# Mutating an antibody Fv against a NIPSNAP family protein

The target is a NIPSNAP family protein from the Terrabacteria group: MVYELRVYRCMPGRKADVLTRFRDHTMGFFRKHGIHVVGFWETAVGELDELTYITRYESWEDREKKWGAFQADPEWHRVREKSHERGWLVEHIRTALLTATDFSPKV

The starting Fv, with each chain numbered sequentially: VH: QVQLVQSGAEVKKPGSSVKVSCKASGGIFRSYSYSWVRQAPGQGLEWMGGILPAFGSTNYAQKFQGRVTITADESTSTAYMELSSLRSEDTAVYYCARKELLADYENFTIVWGQGTMVTVSS VL: QSVLTQPPSVSGAPGQRVTISCTGGNSNVKLFNNAHWYQQLPGAAPKLLIYGDGERASGVPDRFSGSQSGTSASLAITGLQADDEADYYCQSKDLKTLQYFFGGGTQLTVL

Modelled complex:
């Protein structure tokens, strides 16, 4: 199992739009392409314009296939372009590739 | 700043093997994938395979399956490609290239080594 | 024979626009948001020009642009200059096998 941490730093004033795109669109594409999400979190204290989530894959190869298919989906591209009509939503995405320790609960 | 420095040119006999090194500077070695690409004189680019040092996993082009071995040594930040059972058709420049595993669209890069000429002749 | 098909050569006069095509044909290679373009000057290693959905690599002037669909990709060069004379390669991968493929290359001549 391999996990990918993704921390979105939203453009000022755009976090609600990021959350709406995930709720209304991105989650559907994740299901379509078999991308498992461990969870989504907002930063309660700290950098408040953030959305944090973790995906899980069987391997890096599984991630390349599933994420690649998602990124290559023309319907997703259309949604993403539409969401940026009034400017970019996300300033920066910090990512990390994680493996579980032997003491980690299963997620 | 970011550089891939490859080992020097080699002249080899048919039937032998060659091992080309690719030493990386800059960045964290395991954060990248490393690929090997060759180019015969006057010909196009041909992907040979690659390695993910973080997982030790390899993927080889079908044409080279069984003849190519790609390895990595994190302690020296060096990737290697070994090609066995050499023939005259294997005469080419061999390049290493690297890219970040988790690429950011704003700063995506692919860095290439300078190339290593391998000549196979009797 | 190459999985990705490019014209062997194209030419243009200084200041003109040229395009270079890359098609996957009957392969499982996906080109939408998955095509890279490289420039190779004589005697040099390849240099990344275009990646992703037409993004330019750092330092690449905006007269280079990429476009793609599910079955083809195109590199466009406007304001053609003498030092654009080079070989150009597309690259993509088969999303099922994760094998990478280069096109056969296109020699650009500036007349």
């Amino acid at each position: 199992m391999v996990y990918e941490l993704r921390v979105y730093r939203c453009m000022p004033g755009r976090k609600a739009d990021v959350l709406t795109r995930f709720r209304d669109h991105t989650m559907g594409f994740f299901r379509k392409h078999g991308i498992h999400v461990v969870g989504f979190w907002e930063t309660a204290v700290g950098e408040l314009d953030e959305l944090t989530y973790i995906t899980r894959y069987e391997s890096w190869e599984d991630r390349e296939k599933k994420w690649g298919a998602f990124q290559a989906d023309p319907e997703w591209h259309r949604v993403r372009e539409k969401s940026h009509e009034r400017g970019w939503l996300v300033e920066h995405i910090r990512t990390a590739l994680l493996t579980a320790t032997d003491f980690s609960p299963k997620v | 700043q970011v550089q891939l420095v490859q080992s020097g040119a080699e002249v080899k006999k048919p039937g032998s093997s060659v091992k080309v090194s690719c030493k990386a500077s800059g960045g964290i070695f395991r954060s990248y994938s490393y690929s090997w690409v060759r180019q015969a004189p006057g010909q196009g680019l041909e992907w040979m395979g690659g390695i993910l040092p973080a997982f030790g996993s390899t993927n080889y082009a079908q044409k080279f399956q069984g003849r190519v071995t790609i390895t990595a040594d994190e302690s020296t930040s060096t990737a290697y490609m070994e090609l066995s059972s050499l023939r005259s058709e294997d005469t080419a420049v061999y390049y290493c290239a690297r890219k970040e595993l988790l690429a950011d669209y704003e700063n995506f890069t692919i860095v290439w080594g300078q190339g290593t000429m391998v000549t196979v002749s009797s | 024979q190459s999985v990705l098909t490019q014209p062997p050569s194209v030419s243009g006069a200084p200041g003109q626009r040229v395009t270079i095509s890359c098609t996957g044909g009957n392969s499982n290679v996906k080109l939408f948001n998955n095509a890279h373009w490289y420039q190779q000057l004589p005697g040099a290693a390849p240099k990344l020009l275009i990646y992703g959905d037409g993004e330019r690599a750092s330092g690449v002037p905006d007269r280079f642009s990429g476009s793609q669909s599910g079955t083809s990709a195109s590199l466009a060069i406007t304001g053609l200059q003498a030092d654009d004379e080079a070989d150009y390669y597309c690259q993509s991968k088969d999303l099922k096998t994760l094998q990478y493929f280069f096109g056969g290359g296109t020699q650009l001549t500036v007349l």

All structures and binding outcomes here are computed predictions, untested by experiment.

## Design 1

Is a variant with K to R at position 93 and L to E at position 95, both in VL, better, worse or tied?

Worse, by prediction, so the starting Fv remains the parent. VL R93 keeps the salt bridge to target E64. VL L95 rests against target G68, whereas the glutamate only grazes E64, K65 and G68. Glycine leaves a flat patch on a helix, which probably suits leucine better than an acid placed close to E64.

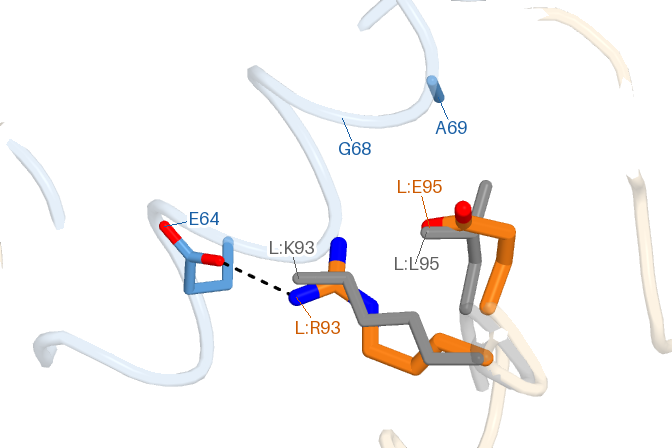
VL L to E at position 95 and K to R at position 93, old side chains gray and new orange, with target E64, G68 and A69 in blue. These views use one predicted model apiece and draw its polar contacts as dashes; only those that persist from model to model count as bonds in the text.

## Design 2

Can VH take L to F at position 52 and F to N at position 55 without losing binding?

No, predicted binding drops, and the parent stays. Either residue at VH 52 contacts target W60. VH F55, however, covers target V2, W60 and L97, while asparagine scarcely reaches W60. Losing this hydrophobic cover is the likelier cause.

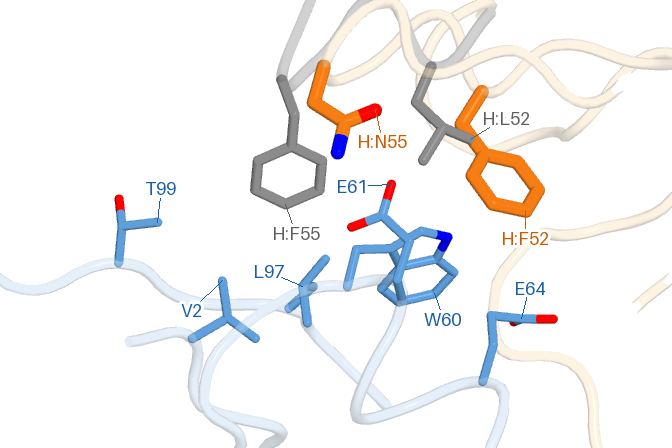
VH F to N at position 55 and L to F at position 52, near target V2, W60 and L97.

## Design 3

How does a variant with F to T at position 32 and Y to K at position 100, both in VL, compare with the parent?

It matches the parent closely in predicted affinity and is not kept. VL T32 meets target A72 and H77, where phenylalanine has no stable contact, and VL N33 gains target Q71. VL 100 loses a faint touch on target E64. The added contacts bring no clear net benefit.

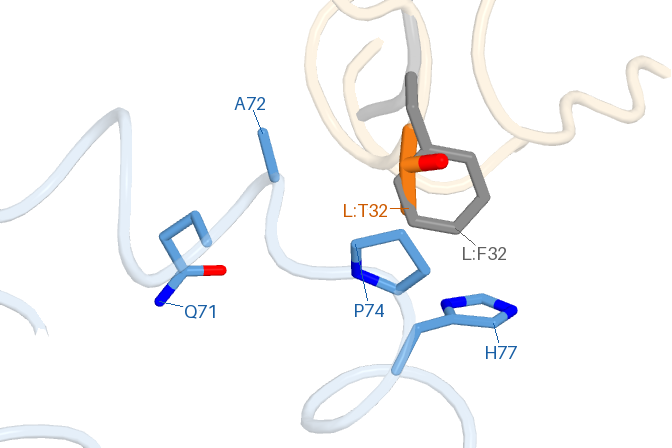
VL F to T at position 32, with target Q71, A72, P74 and H77.

## Design 4

Does it help or harm to combine VH L to V at position 101, VH L to Y at position 102 and VL L to A at position 98?

It harms predicted binding severely, and the parent stays. In the parent, VH L101 touches target W60, VH L102 sits among target E4, W60, T95, A96 and L97, and VL L98 lies along target E61, E64 and K65. With these leucines replaced, the Fv cannot be placed reliably on the target, so no single mutation can be blamed.

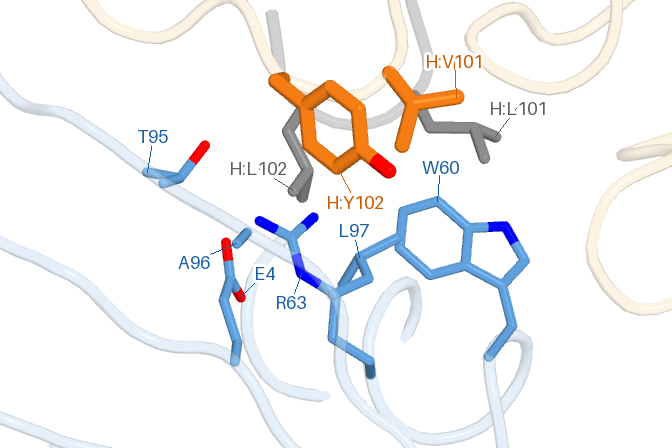
VH L to Y at position 102 and L to V at position 101, near target W60, T95 and L97.

## Design 5

Better, worse or tied: where do VH L to Y at position 102, VL L to S at position 95 and VL L to Y at position 98 leave the binder?

Far worse in the prediction, so none is kept. Again there is no trustworthy bound arrangement to compare with the parent's leucine contacts. The tyrosine at VH 102, shared with design 4, is a suspect: its ring may fit poorly between target W60 and the neighbouring strands.

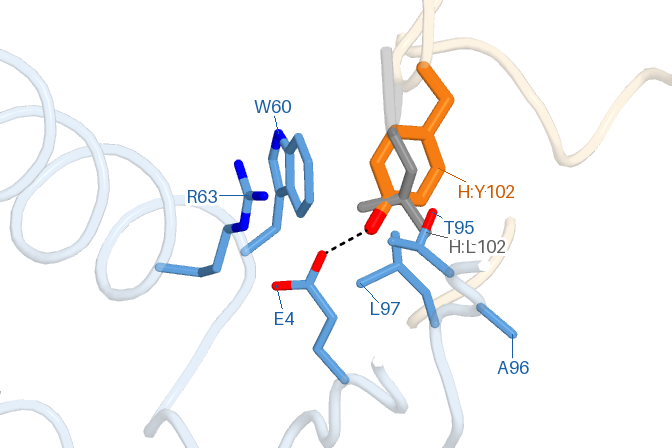
VH L to Y at position 102, with target E4, W60, T95 and L97.

## Design 6

Is binding safe with L to M at position 52 and L to I at position 102, both in VH?

No, it is expected to drop, and the parent stays. VH M52 still contacts target W60. VH I102 keeps target T95, A96 and L97 but loses E4 and W60. Isoleucine has leucine's size but branches closer to the backbone, which suggests that shape matters here as well as hydrophobicity.

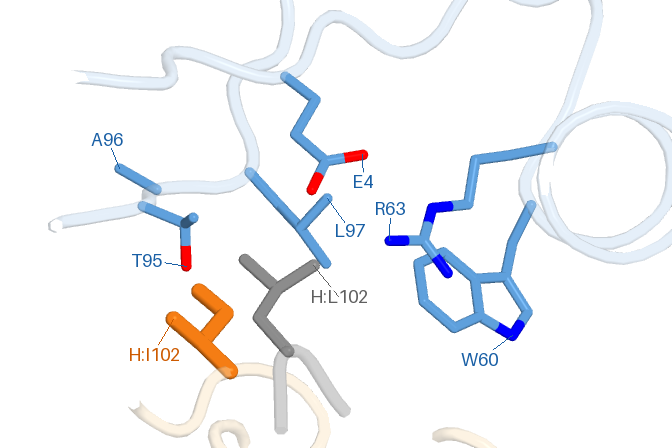
VH L to I at position 102, with target E4, W60, T95, A96 and L97.

## Design 7

How does affinity compare after VH D to T at position 104 and VL N to E at position 33?

The variant is predicted to outperform the parent and replaces it. VH D104 only brushes target I93, while threonine settles against it, plausibly because a methyl group suits that nonpolar side chain better than a carboxylate. VL 33 loses its light touch on target Q71 and A72, but VL N34 gains a hydrogen bond to the Q71 backbone. Either mutation could contribute.

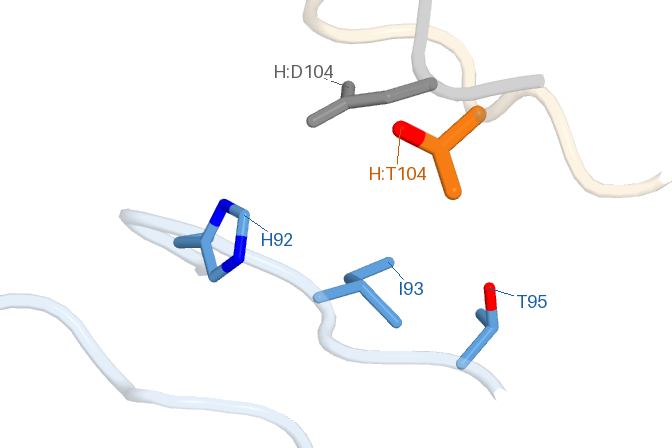
VH D to T at position 104, with target H92, I93 and T95.

## Design 8

Do S to H at position 57 and L to F at position 102, both in VH, help or harm?

They harm modelled binding greatly and are dropped. VH H57 makes fuller contact with target E61 than serine does. VH F102 reaches target R63 but loses W60 and the parent's backbone hydrogen bond to T95. VH F55 also leaves target W60, and VH Y105 leaves target R80. The larger ring may be wedging the surfaces apart.

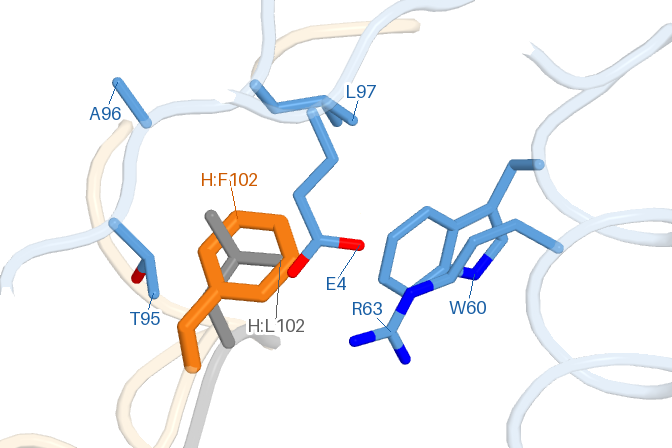
VH L to F at position 102, with target W60, R63, T95 and L97.

## Design 9

Which label fits VH L to I at position 101 with VL N to F at position 34: better, worse or tie?

A predicted tie, so the parent stays. VH I101 preserves the contact with target W60. VL F34 gives up the asparagine's hydrogen bonds to target Q71 and H77 and its contact with A72, and VH Y105 loses target R80. The contacts do not explain why these losses cost so little.

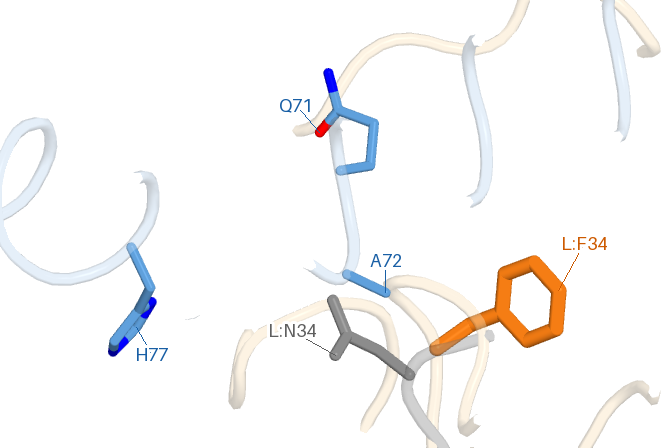
VL N to F at position 34, with target Q71, A72 and H77.

## Design 10

Can one order VH L to Y at position 102 with VL L to S at position 95 and expect binding to hold?

No, predicted binding falls sharply, and neither is kept. The Fv shifts, and VH Y102 merely skims target T95 and A96, without the backbone hydrogen bond. VH F55 and L101 both lose target W60, while VL S95 keeps target G68 but not A69. New contacts elsewhere, including VH Y105 with target H92, do not compensate. A poorly fitting ring at VH 102 is again a plausible cause.

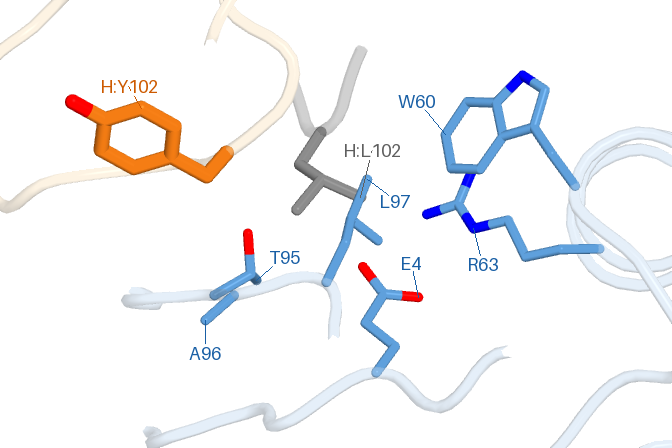
VH L to Y at position 102, with target W60, T95, A96 and L97.

## Design 11

How does the parent compare with a variant whose VL carries L to V at position 31, K to R at position 93 and K to T at position 96?

The variant leads in predicted affinity and becomes the parent. Before and after, VL 31 touches target A69, VL 93 forms a salt bridge with target E64, and VL 96 makes a backbone hydrogen bond to target K65, so the contacts leave the gain unexplained. Arginine at VL 93 is acceptable here, which points to VL E95 as the problem in design 1.

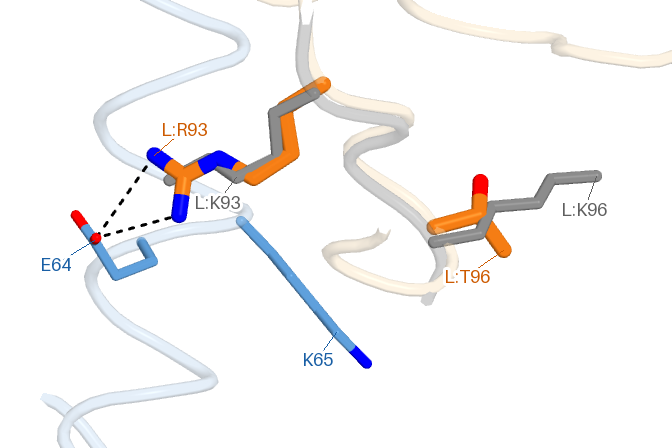
VL K to R at position 93 and K to T at position 96, with target E64 and K65.

## Design 12

Plainly, do E to S at position 33 and A to I at position 35, both in VL, help or harm?

They help predicted binding, and both are carried forward. VL 33 only grazes target A72 as either residue, and VL 35 has no lasting contact in either form. The new contact is elsewhere, between VH E106 and target I93. An indirect effect on loop positioning is possible, but remains an inference.

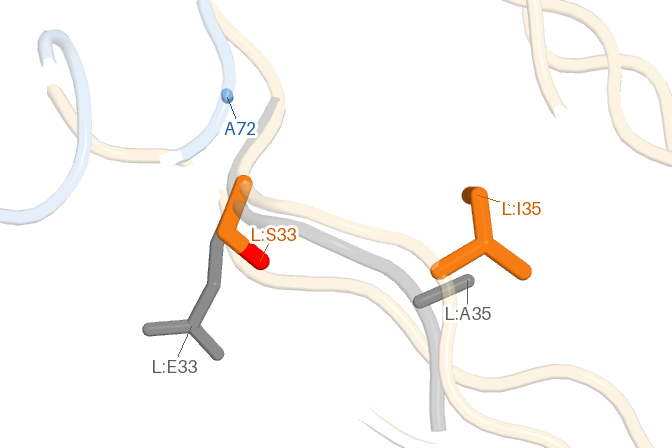
VL E to S at position 33 and A to I at position 35, with target A72.

## Design 13

Is the result better, worse or tied with VH L to F at position 101, VL L to V at position 95 and VL L to F at position 98?

Much worse, as computed, and the parent stays. VH F101 adds target L97 to W60, and VH E106 and N107 gain contacts too. But VL V95 loses target G68 and A69, VL F98 loses target K65, and VL N34 and Q68 let go of target H77. The losses along the target's helices appear to outweigh the gains in VH.

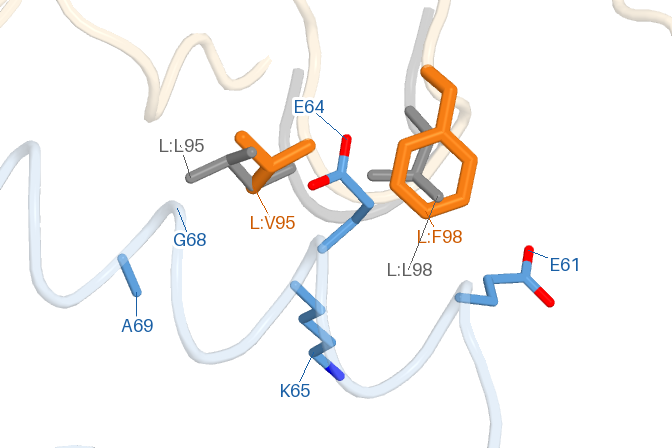
VL L to F at position 98 and L to V at position 95, with target E61, E64, K65, G68 and A69.

## Design 14

Can VH S to R at position 57 and VL L to T at position 95 go in without weakening binding?

No, a large drop is predicted, and both are discarded. VH R57 turns a marginal contact with target E61 into a salt bridge, and VL V31 gains target A69. VL T95 holds target G68 but loses A69. The shorter, more polar threonine may cover the helix less well, though the contacts hardly account for so large a drop.

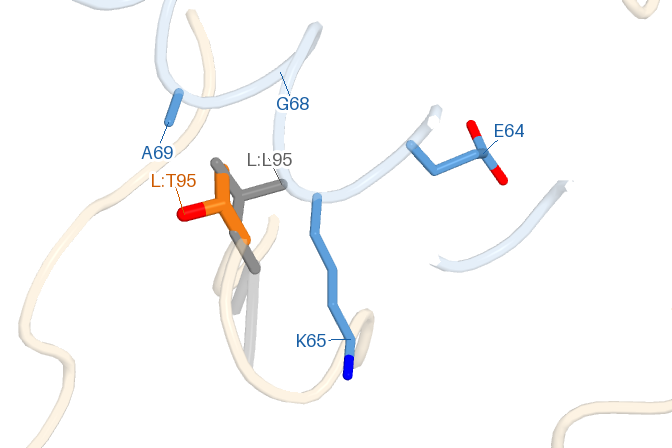
VL L to T at position 95, with target E64, K65, G68 and A69.

## Design 15

How does affinity fare with VH F to D at position 55, VH Y to H at position 105 and VL N to Y at position 34?

Predicted affinity falls far short of the parent's, so the parent stays. VH D55 loses target W60 and L97, and VH H105 loses target R80. VL Y34 keeps the hydrogen bond to the target Q71 backbone but not the one to H77. Since design 9 tolerates a ring at VL 34, the VH mutations are the stronger suspects, especially an acid facing a hydrophobic patch.

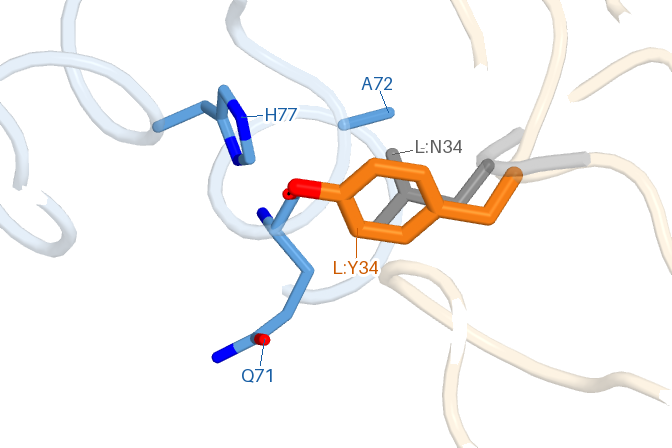
VL N to Y at position 34, with target Q71, A72 and H77.

## Design 16

Is binding helped or harmed by VH T to F at position 104, VL E to Y at position 55 and VL L to D at position 98?

It is badly harmed in the prediction, and none is kept. VH F104 still meets target I93. VL Y55 stays on target W88 and trades a salt bridge to R80 for a hydrogen bond and packing. VL D98 loses target E61, E64 and K65, perhaps repelled by the glutamates. VL T96 also loses its hydrogen bond to target K65, and VH L102 and E106 lose target E4 and I93, respectively.

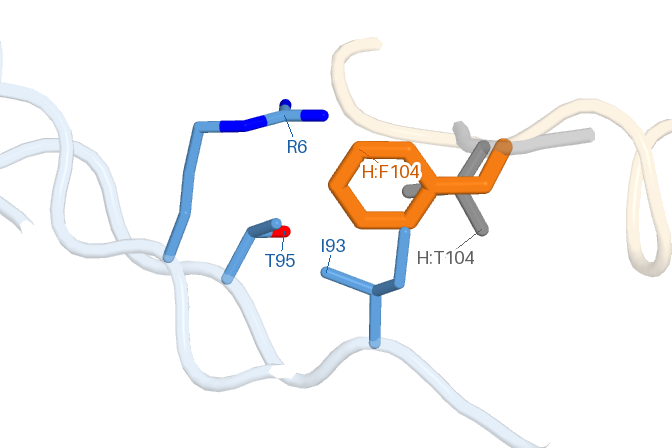
VH T to F at position 104, with target R6, I93 and T95.

## Design 17

Does VH with T to F at position 104 and N to Y at position 107 come out better, worse or tied?

Worse, by prediction, so the parent stays. VH F104 touches target H92 as well as I93, and neither residue at VH 107 holds a contact. VH E106 loses target I93, as in design 16, so the ring at 104 may be displacing it. VL D53 also exchanges its salt bridge with target R80 for a hydrogen bond to H77.

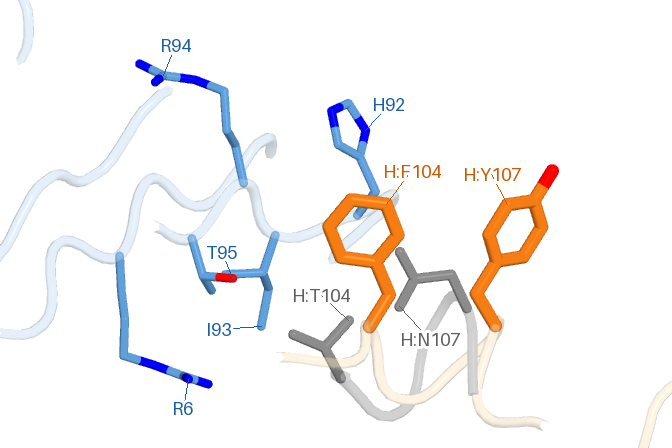
VH T to F at position 104 and N to Y at position 107, with target H92, I93 and R94.

## The best design

Design 12 is the best overall, with a confidently modelled interface and far better predicted binding than the start. It accumulates the mutations of designs 7, 11 and 12, giving VH T104 and VL V31, S33, I35, R93 and T96.

Its sequence: VH: QVQLVQSGAEVKKPGSSVKVSCKASGGIFRSYSYSWVRQAPGQGLEWMGGILPAFGSTNYAQKFQGRVTITADESTSTAYMELSSLRSEDTAVYYCARKELLATYENFTIVWGQGTMVTVSS VL: QSVLTQPPSVSGAPGQRVTISCTGGNSNVKVFSNIHWYQQLPGAAPKLLIYGDGERASGVPDRFSGSQSGTSASLAITGLQADDEADYYCQSRDLTTLQYFFGGGTQLTVL

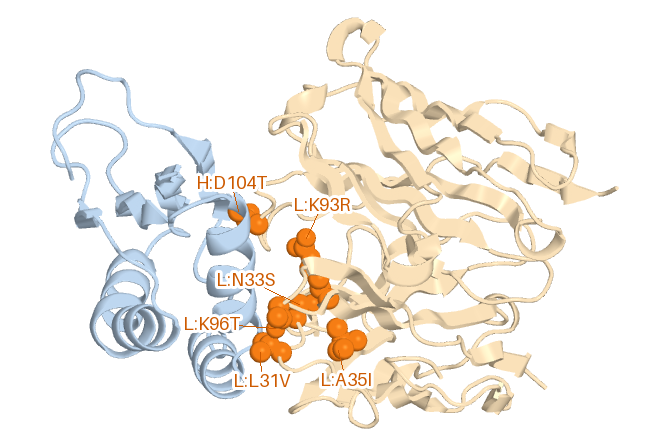
The whole final complex, target pale blue and binder pale orange, with side chains that differ from the start as orange spheres.

## What this target wants from a binder

The predictions favor a hydrophobic centre around target W60 and L97, supplied by VH F55, L101 and L102. VH L102 also reaches across the target's strands and makes a backbone hydrogen bond to T95. Beside target I93, they favor a small, uncharged threonine at VH 104, with VH E106 lying along target V90 to I93.

On the helices, they favor leucine at VL 95 over target G68 and A69, leucine at VL 98 along target E61, E64 and K65, and a positive charge at VL 93 facing E64. VL T96 adds a backbone hydrogen bond to target K65. Target R80 pairs with the acidic VL D53 and E55 and rests against VH Y105. VL N34 hydrogen-bonds to target Q71 and H77 but appears replaceable.

Because mutations always come in groups here, each positional preference is an inference. With that caution, the predictions argue against aromatic rings or isoleucine at VH 102, polar residues at VH 55, phenylalanine at VH 104, shorter or polar residues at VL 95, and replacing VL L98. They favor keeping the hydrophobic contacts intact and making modest changes around them.